# Side-chain preferences of a minibinder for 6-carboxy-5,6,7,8-tetrahydropterin synthase

The site on 6-carboxy-5,6,7,8-tetrahydropterin synthase mixes aromatic and aliphatic side chains with basic residues and exposed backbone. A binder must cover the nonpolar surface without stranding polar groups that water would otherwise satisfy. All structures and effects described here are computational predictions for the interface, not measurements.

Target sequence: MTITKIIEFDMGHRIPNHKSQCRNLHGHRYKLELNIEGEVQKEVGRSEEGMVFDFIDVKTLLMNEVHSKCDHAFMFYEKDPVLAVFAKKNKSLKFVSVPFIPTAENISDWIFNILSKKIEIISKKKFHLQGIKLWETPTSSAFISKKN

Starting 74-residue binder: SDPNDTPEQKAQKAKDRAEIEKKLAQLKIDYRSGRIDKYQLMMKFIKVLVNYNPAVLDEEYMDKVSAIFKDILQ

Folding the sequences together gives this model.
Amino acid sequence: MTITKIIEFDMGHRIPNHKSQCRNLHGHRYKLELNIEGEVQKEVGRSEEGMVFDFIDVKTLLMNEVHSKCDHAFMFYEKDPVLAVFAKKNKSLKFVSVPFIPTAENISDWIFNILSKKIEIISKKKFHLQGIKLWETPTSSAFISKKN
Amino acid sequence: SDPNDTPEQKAQKAKDRAEIEKKLAQLKIDYRSGRIDKYQLMMKFIKVLVNYNPAVLDEEYMDKVSAIFKDILQ
């Protein structure tokens, strides 16, 4: 059984490459779809009876691990020569420094790894992160899934 | 600035820094008038900076830029 939860957040990012037209700073309203796979829990009298993973707990996980860090933030590559200096000098601003070029593909991989590790701890092997889909725009997305 | 800069490179850096400061002064007006909020100010401020050669934005100049940003926020 696969269950799905969606959240949205606003985040800016910069892709610091040498293609001058591709150096643009962008702000997006991201949409993150989380897919969790597991069996429906059958233990009688437990709070989770009839569920894979409670949607309230899925939302709490997404809010704590993704939304709280990324919403109204600016994500930048840690070696970006302008942003690294600016962020260091303005620590009151909400920045997300990352060890990768912050493309939709790399952001999706980063989110997948964070959530997969947290779900593995929480699930006690009862369910797992099947995949995520991240829309950078309403028409542009990246998908990453667990490989069996 | 870099002591190895040619006179032309020094003049171009000075011109670029004057343009940056003019654009940041407009962002101050926009923010304090309520036309943009703090998040929009951050995004537009960063957009001004990344449109210039990183050599213009040395660490010493970035101290001045950061002081301008903090002044806008009070």
């Amino acid at each position: 059984m696969t269950i799905t939860k969606i959240i949205e957040f606003d985040m800016g990012h910069r892709i610091p490459n040498h293609k001058s037209q591709c150096r643009n700073l962008h702000g997006h309203r991201y949409k993150l779809e989380l897919n969790i796979e597991g069996e429906v829990q059958k233990e009688v009298g437990r709070s989770e009876e009839g569920m894979v993973f409670d949607f309230i707990d899925v939302k709490t996980l997404l809010m704590n691990e993704v939304h709280s860090k990324c919403d109204h933030a600016f994500m930048f590559y840690e070696k970006d020569p302008v942003l690294a200096v600016f962020a260091k000098k303005n620590k009151s601003l909400k920045f997300v420094s990352v060890p990768f070029i912050p493309t939709a593909e790399n952001i999706s991989d980063w989110i997948f790894n964070i959530l997969s590790k947290k779900i593995e701890i929480i699930s006690k092997k009862k369910f797992h992160l099947q995949g995520i889909k991240l829309w950078e725009t309403p028409t542009s997305s990246a998908f990453i899934s667990k490989k069996n | 600035s870099d002591p190895n800069d040619t006179p032309e490179q020094k003049a171009q850096k000075a011109k670029d820094r004057a343009e940056i400061e003019k654009k940041l002064a407009q962002l101050k007006i926009d923010y304090r008038s309520g036309r943009i909020d703090k998040y929009q100010l951050m995004m537009k401020f960063i957009k001004v900076l990344v449109n210039y050669n990183p050599a213009v934005l040395d660490e010493e100049y970035m101290d001045k830029v950061s002081a301008i940003f903090k002044d806008i926020l009070q």

Substitutions always refer to the binder. Each step is built on and compared with the reference, the best design so far, which is initially the starting binder.

## P54N

P54N, in the loop between helices 2 and 3, is predicted to bind better and becomes the reference. The proline touches target V82, whereas the asparagine has no steady partner. Binder V56 now meets target V82, L57 reaches target P81 and Y39 reaches target D10. The gain may come from a less constrained loop that lets its neighbors settle.

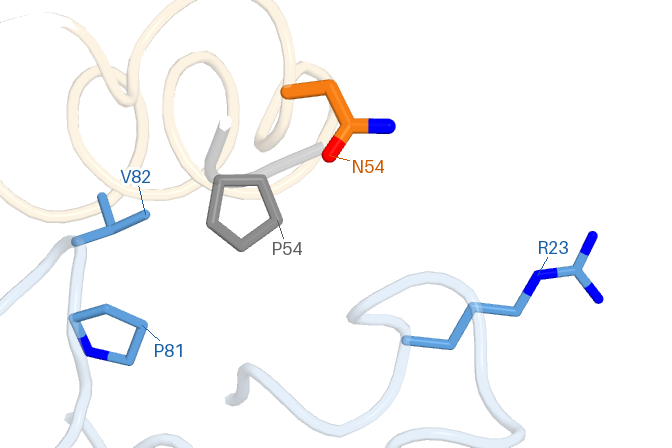
P54N beside target P81 and V82, with the old side chain gray, the new one orange and target residues blue. Dashes in these pictures mark polar contacts in a single prediction; the description keeps to bonds found in a majority of the models.

## V50R and V56L

The pair V50R and V56L ranks far worse. In helix 2, valine 50 touches target R14, L25 and V82, but arginine keeps only L25. Loop residue 56 still meets target V82, while binder L57 loses it. A long cation plausibly fits poorly beside target R14, though neither substitution is isolated.

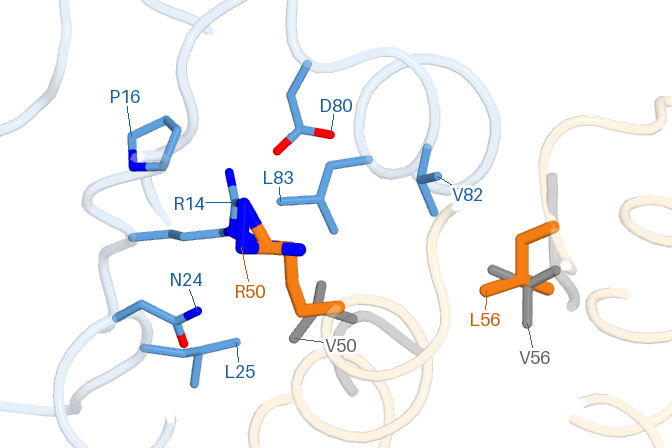
V50R and V56L near target R14, L25 and V82.

## M43I, K44R and L57K

Together, M43I, K44R and L57K are inferior by the score. In helix 2, residue 43 keeps target F74 but exchanges G12 for H26, and residue 44 has no steady contact in either form. Lysine 57 gives up target P81 and V82, so reduced nonpolar coverage by the loop may contribute.

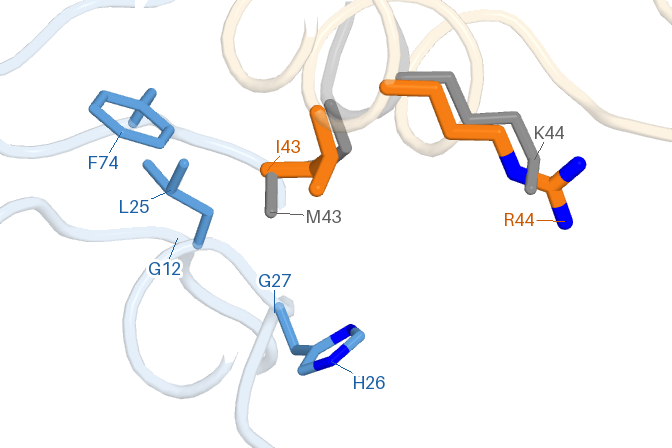
M43I and K44R near target G12, H26 and F74.

## F45L, I46H and V50I

Combining F45L, I46H and V50I in helix 2 is predicted to be severely damaging, and no reliable complex emerges. In the reference, I46 sits among target L25, F74, L83, F86 and F95. Burying a polar histidine there is a likely cause, although F45, against target F86, and V50 change too.

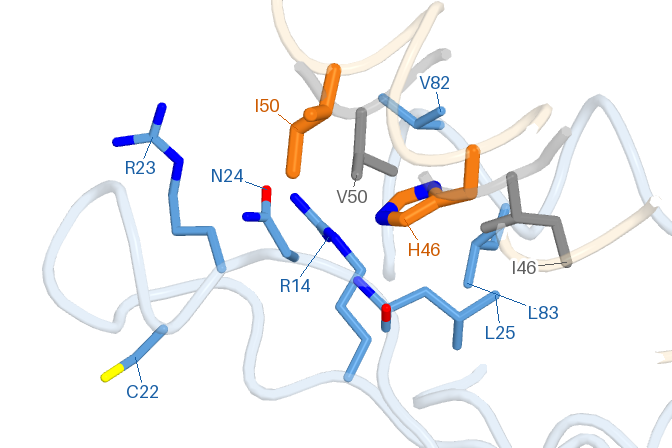
I46H and V50I near target R14, L25 and L83.

## F45R and L49E

F45R with L49E is predicted to be tolerated, and the reference stands. Both helix 2 positions still touch target F86, presumably through the carbon portions of their side chains, and the arginine adds a hydrogen bond to target N90. This edge of the patch appears to accept some charge.

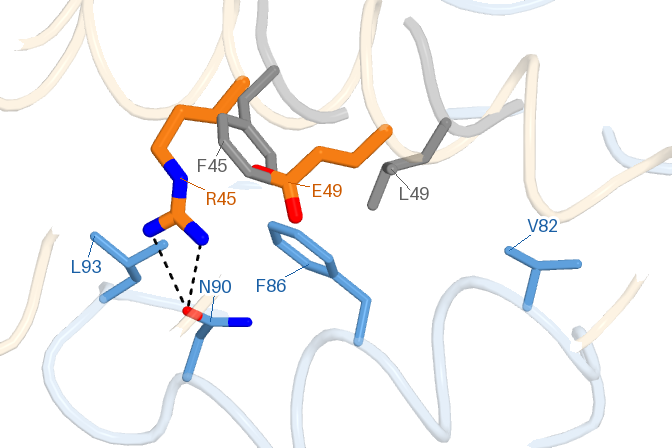
F45R and L49E near target F86 and N90.

## R32K, N53E and E59D

The set R32K, N53E and E59D is superior by the score and becomes the reference. Asparagine 53 in the loop only grazes target V82, whereas glutamate rests against it and forms a salt bridge with target R14. Residue 59 in helix 3 keeps its salt bridge to target K89, and residue 32 in helix 1 has no steady partner. The new charge pair is the likeliest explanation, but is not tested alone.

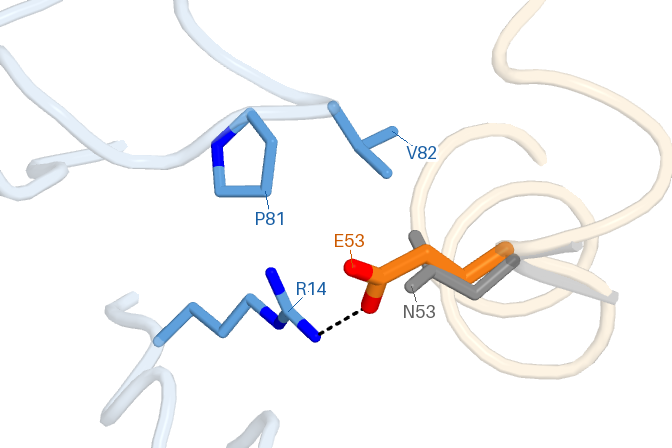
N53E beside target R14 and V82.

## K47S, D63F and K70Q

With K47S, D63F and K70Q, the design is predicted to bind worse. Residue 47 still touches target L25, and residue 70 still hydrogen-bonds to the backbone of target K89. Phenylalanine 63 in helix 3 cannot form the aspartate's salt bridge to that lysine, and the bridge from binder D59 also disappears. Lost charge pairing probably accounts for the decline.

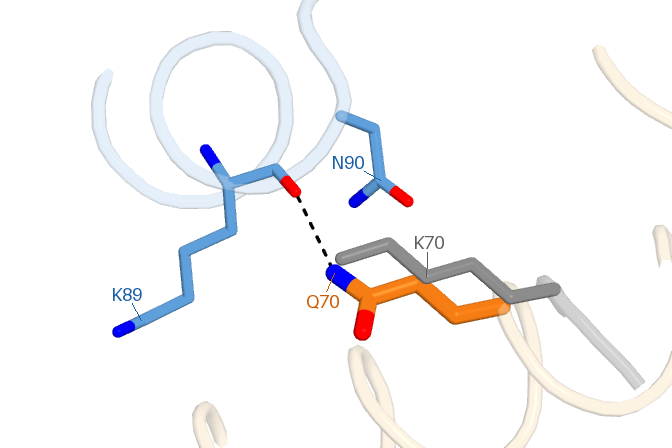
K70Q beside target K89 and N90.

## L24A, N51P and F69A

L24A, N51P and F69A leave the ranking about the same and are not adopted. Residue 24 in helix 1 has no steady contact, while proline 51 in helix 2 gains target C22. Alanine 69 in helix 3 keeps target F86 but loses L93. Binder V65 reaches target F86 and E53 loses its salt bridge, so gains and losses may cancel.

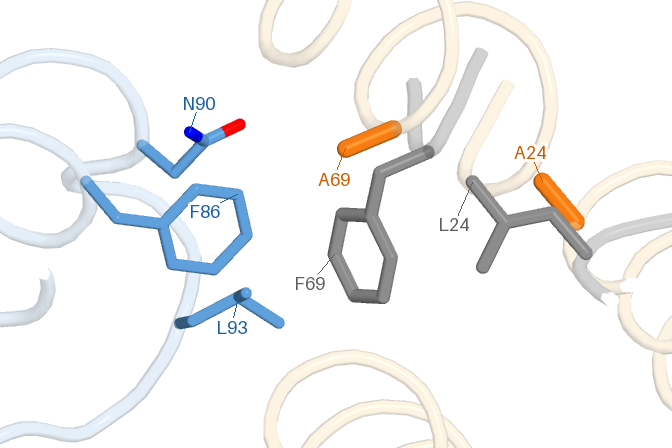
F69A and L24A, shown with target F86, N90 and L93.

## L49R, V50A and F69W

The combination of L49R, V50A and F69W ranks far worse and yields no dependable binding arrangement. It places a cation and a bulkier ring at positions that border target F86, and shortens the valine that spans target R14, L25 and V82. Any of these could disturb the fit.

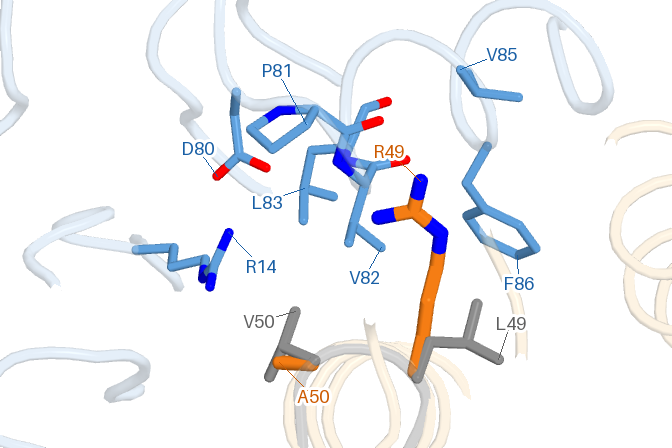
V50A and L49R, overlaid on the earlier design's pose, near target R14, V82 and F86.

## M43R, D63Y and S66A

M43R, D63Y and S66A together are far inferior by the score, with no credible placement on the target. Arginine introduces charge where methionine lies against target G12 and F74. Helix 3 also loses the groups that pair with target K89 and N90. These effects cannot be separated.

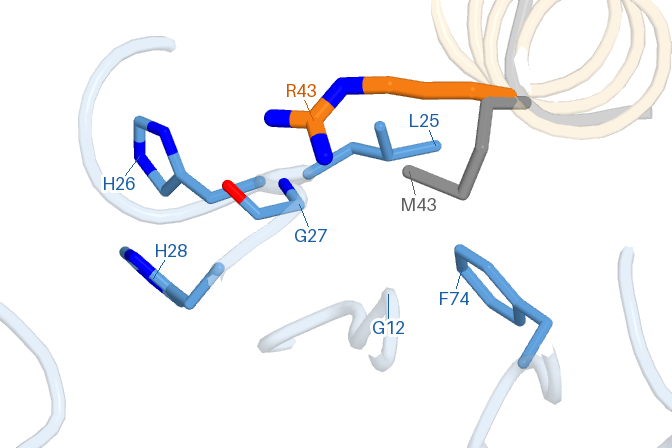
M43R, overlaid on the earlier design's pose, near target G12 and F74.

## F69Q

On its own, F69Q ranks about level with the reference, which is retained. Glutamine preserves the contacts with target F86 and L93 and adds N90. An aromatic ring therefore seems unnecessary here.

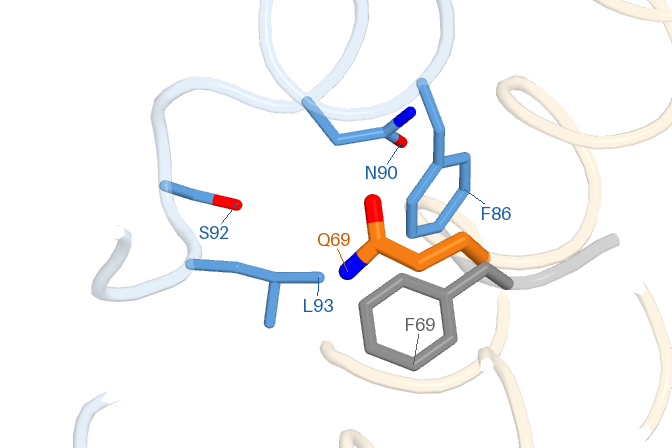
F69Q among target F86, N90 and L93.

## L49R, E53K and F69M

The variant with L49R, E53K and F69M is predicted to bind far worse. Arginine 49 keeps target F86, but methionine 69 retains only target L93. Lysine 53 forfeits the salt bridge to target R14, and binder V50 loses target R14 and V82. Added positive charge near that arginine may push this region away.

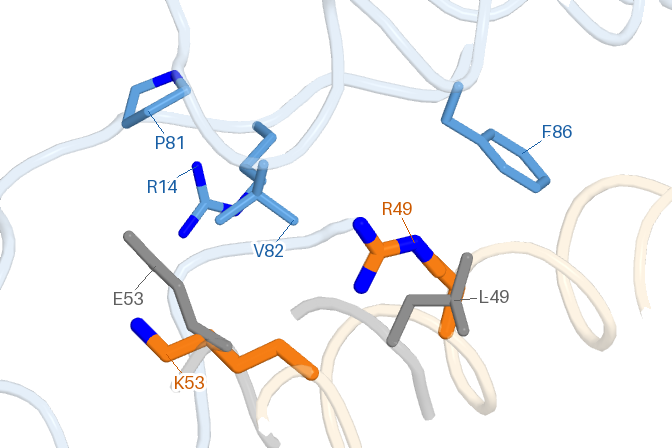
E53K and L49R near target R14, V82 and F86.

## D63P

D63P alone is predicted to be highly damaging. The salt bridge from this position to target K89 vanishes, and distant binder residues V50 and V56 lose target V82. Proline lacks a backbone NH and may distort helix 3, so the cost need not reflect charge alone.

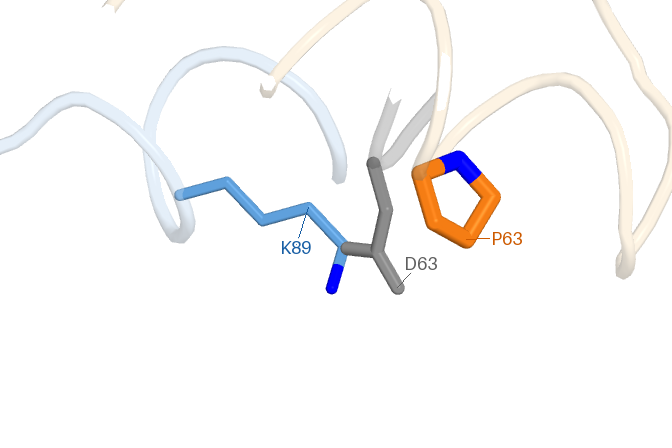
D63P beside target K89.

## K47Y and L57I

K47Y with L57I is predicted to be neutral and is not carried forward. Tyrosine 47 adds target R23 to L25, and isoleucine 57 preserves target P81 and V82. Binder I46 loses target L25 and V50 loses target V82, perhaps offsetting the added contact.

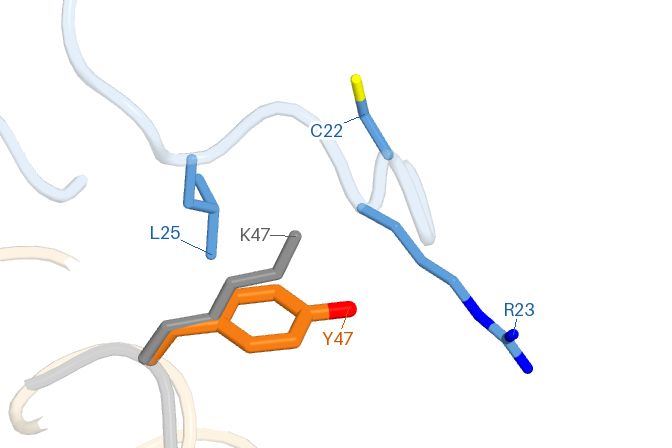
K47Y near target C22, R23 and L25.

## L57M, D59Y and S66A

Introducing L57M, D59Y and S66A makes the design rank far worse. Methionine 57 keeps target P81 and V82, although binder V50 and V56 lose the latter. Tyrosine 59 touches target K89 without a salt bridge, and alanine 66 cannot hydrogen-bond to target N90. Nonpolar contact appears a poor replacement for these polar links.

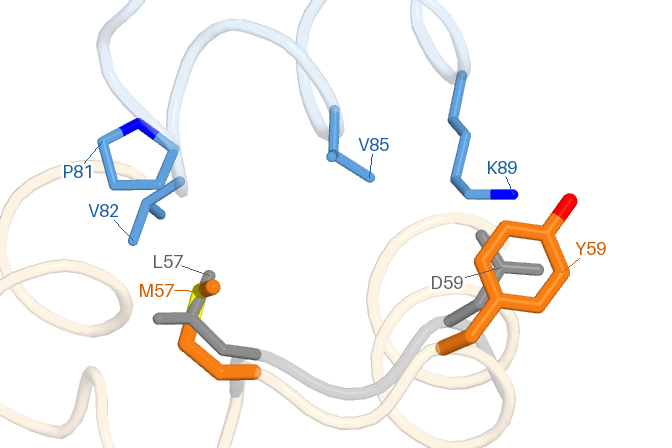
L57M and D59Y near target P81, V82 and K89.

## L57Q and F69L

L57Q with F69L is predicted to be advantageous and becomes the reference. Glutamine 57 still meets target P81 and V82, and leucine 69 adds target N90 to F86 and L93. Binder K38 gains a hydrogen bond to the backbone of target S92. Similar gains accompany the neutral F69Q, so the contacts do not fully explain the result.

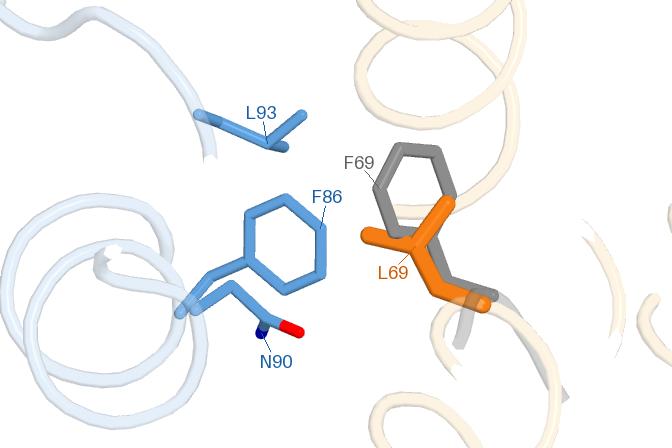
F69L among target F86, N90 and L93.

## L69A

L69A ranks about the same, leaving leucine in the reference. Alanine keeps only target F86, while binder V65 reaches that ring and L73 reaches target L93. Neighbors seem able to compensate for a small side chain here.

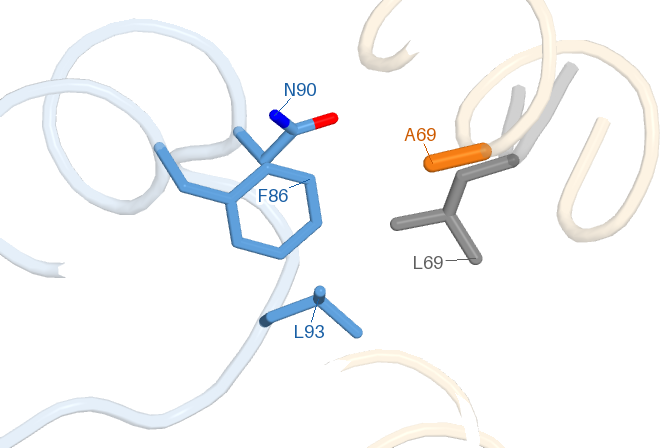
L69A beside target F86, N90 and L93.

## M42Y and E53D

The pair M42Y and E53D is far inferior by the score. In helix 2, methionine touches target A73, F74 and L93, but tyrosine keeps only L93. Aspartate 53 maintains the salt bridge to target R14 yet loses V82. A rigid ring and a shorter acid may each fit less well, even with the charge pair intact.

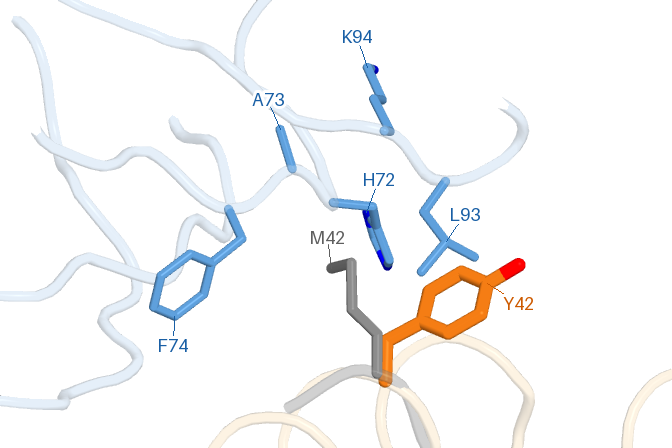
M42Y near target A73, F74 and L93.

## What the predictions favor

The best design carries R32K, N53E, P54N, L57Q, E59D and F69L. It ranks far better than the starting binder and has a confidently predicted interface.

Final sequence: SDPNDTPEQKAQKAKDRAEIEKKLAQLKIDYKSGRIDKYQLMMKFIKVLVNYENAVQDDEYMDKVSAILKDILQ

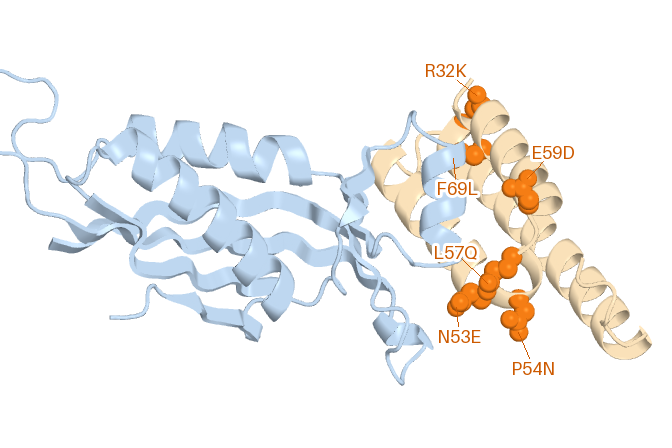
The final complex, with the target pale blue, the binder pale orange and side chains that differ from the start as orange spheres.

The predictions favor a nonpolar center on helix 2, with binder M42, M43, I46 and V50 covering the surface around target L25, F74 and F86. Every variant altering these positions ranks worse, though always alongside other substitutions. Binder K38 and Y39 add hydrogen bonds to the target backbone.

Around this center, the predictions favor glutamate at binder position 53 for target R14, acids at 59 and 63 for target K89, and serine at 66 for target N90. In the loop, asparagine is preferred to proline at 54, while V56 and Q57 cover target V82. Position 69 accepts leucine, glutamine or alanine, and positions 45 and 49 tolerate an arginine and glutamate together.

The modelled results argue against proline at 63 and, less directly, against polar or bulky replacements in the center, added positive charge near target R14, and loss of the polar partners of target K89 and N90.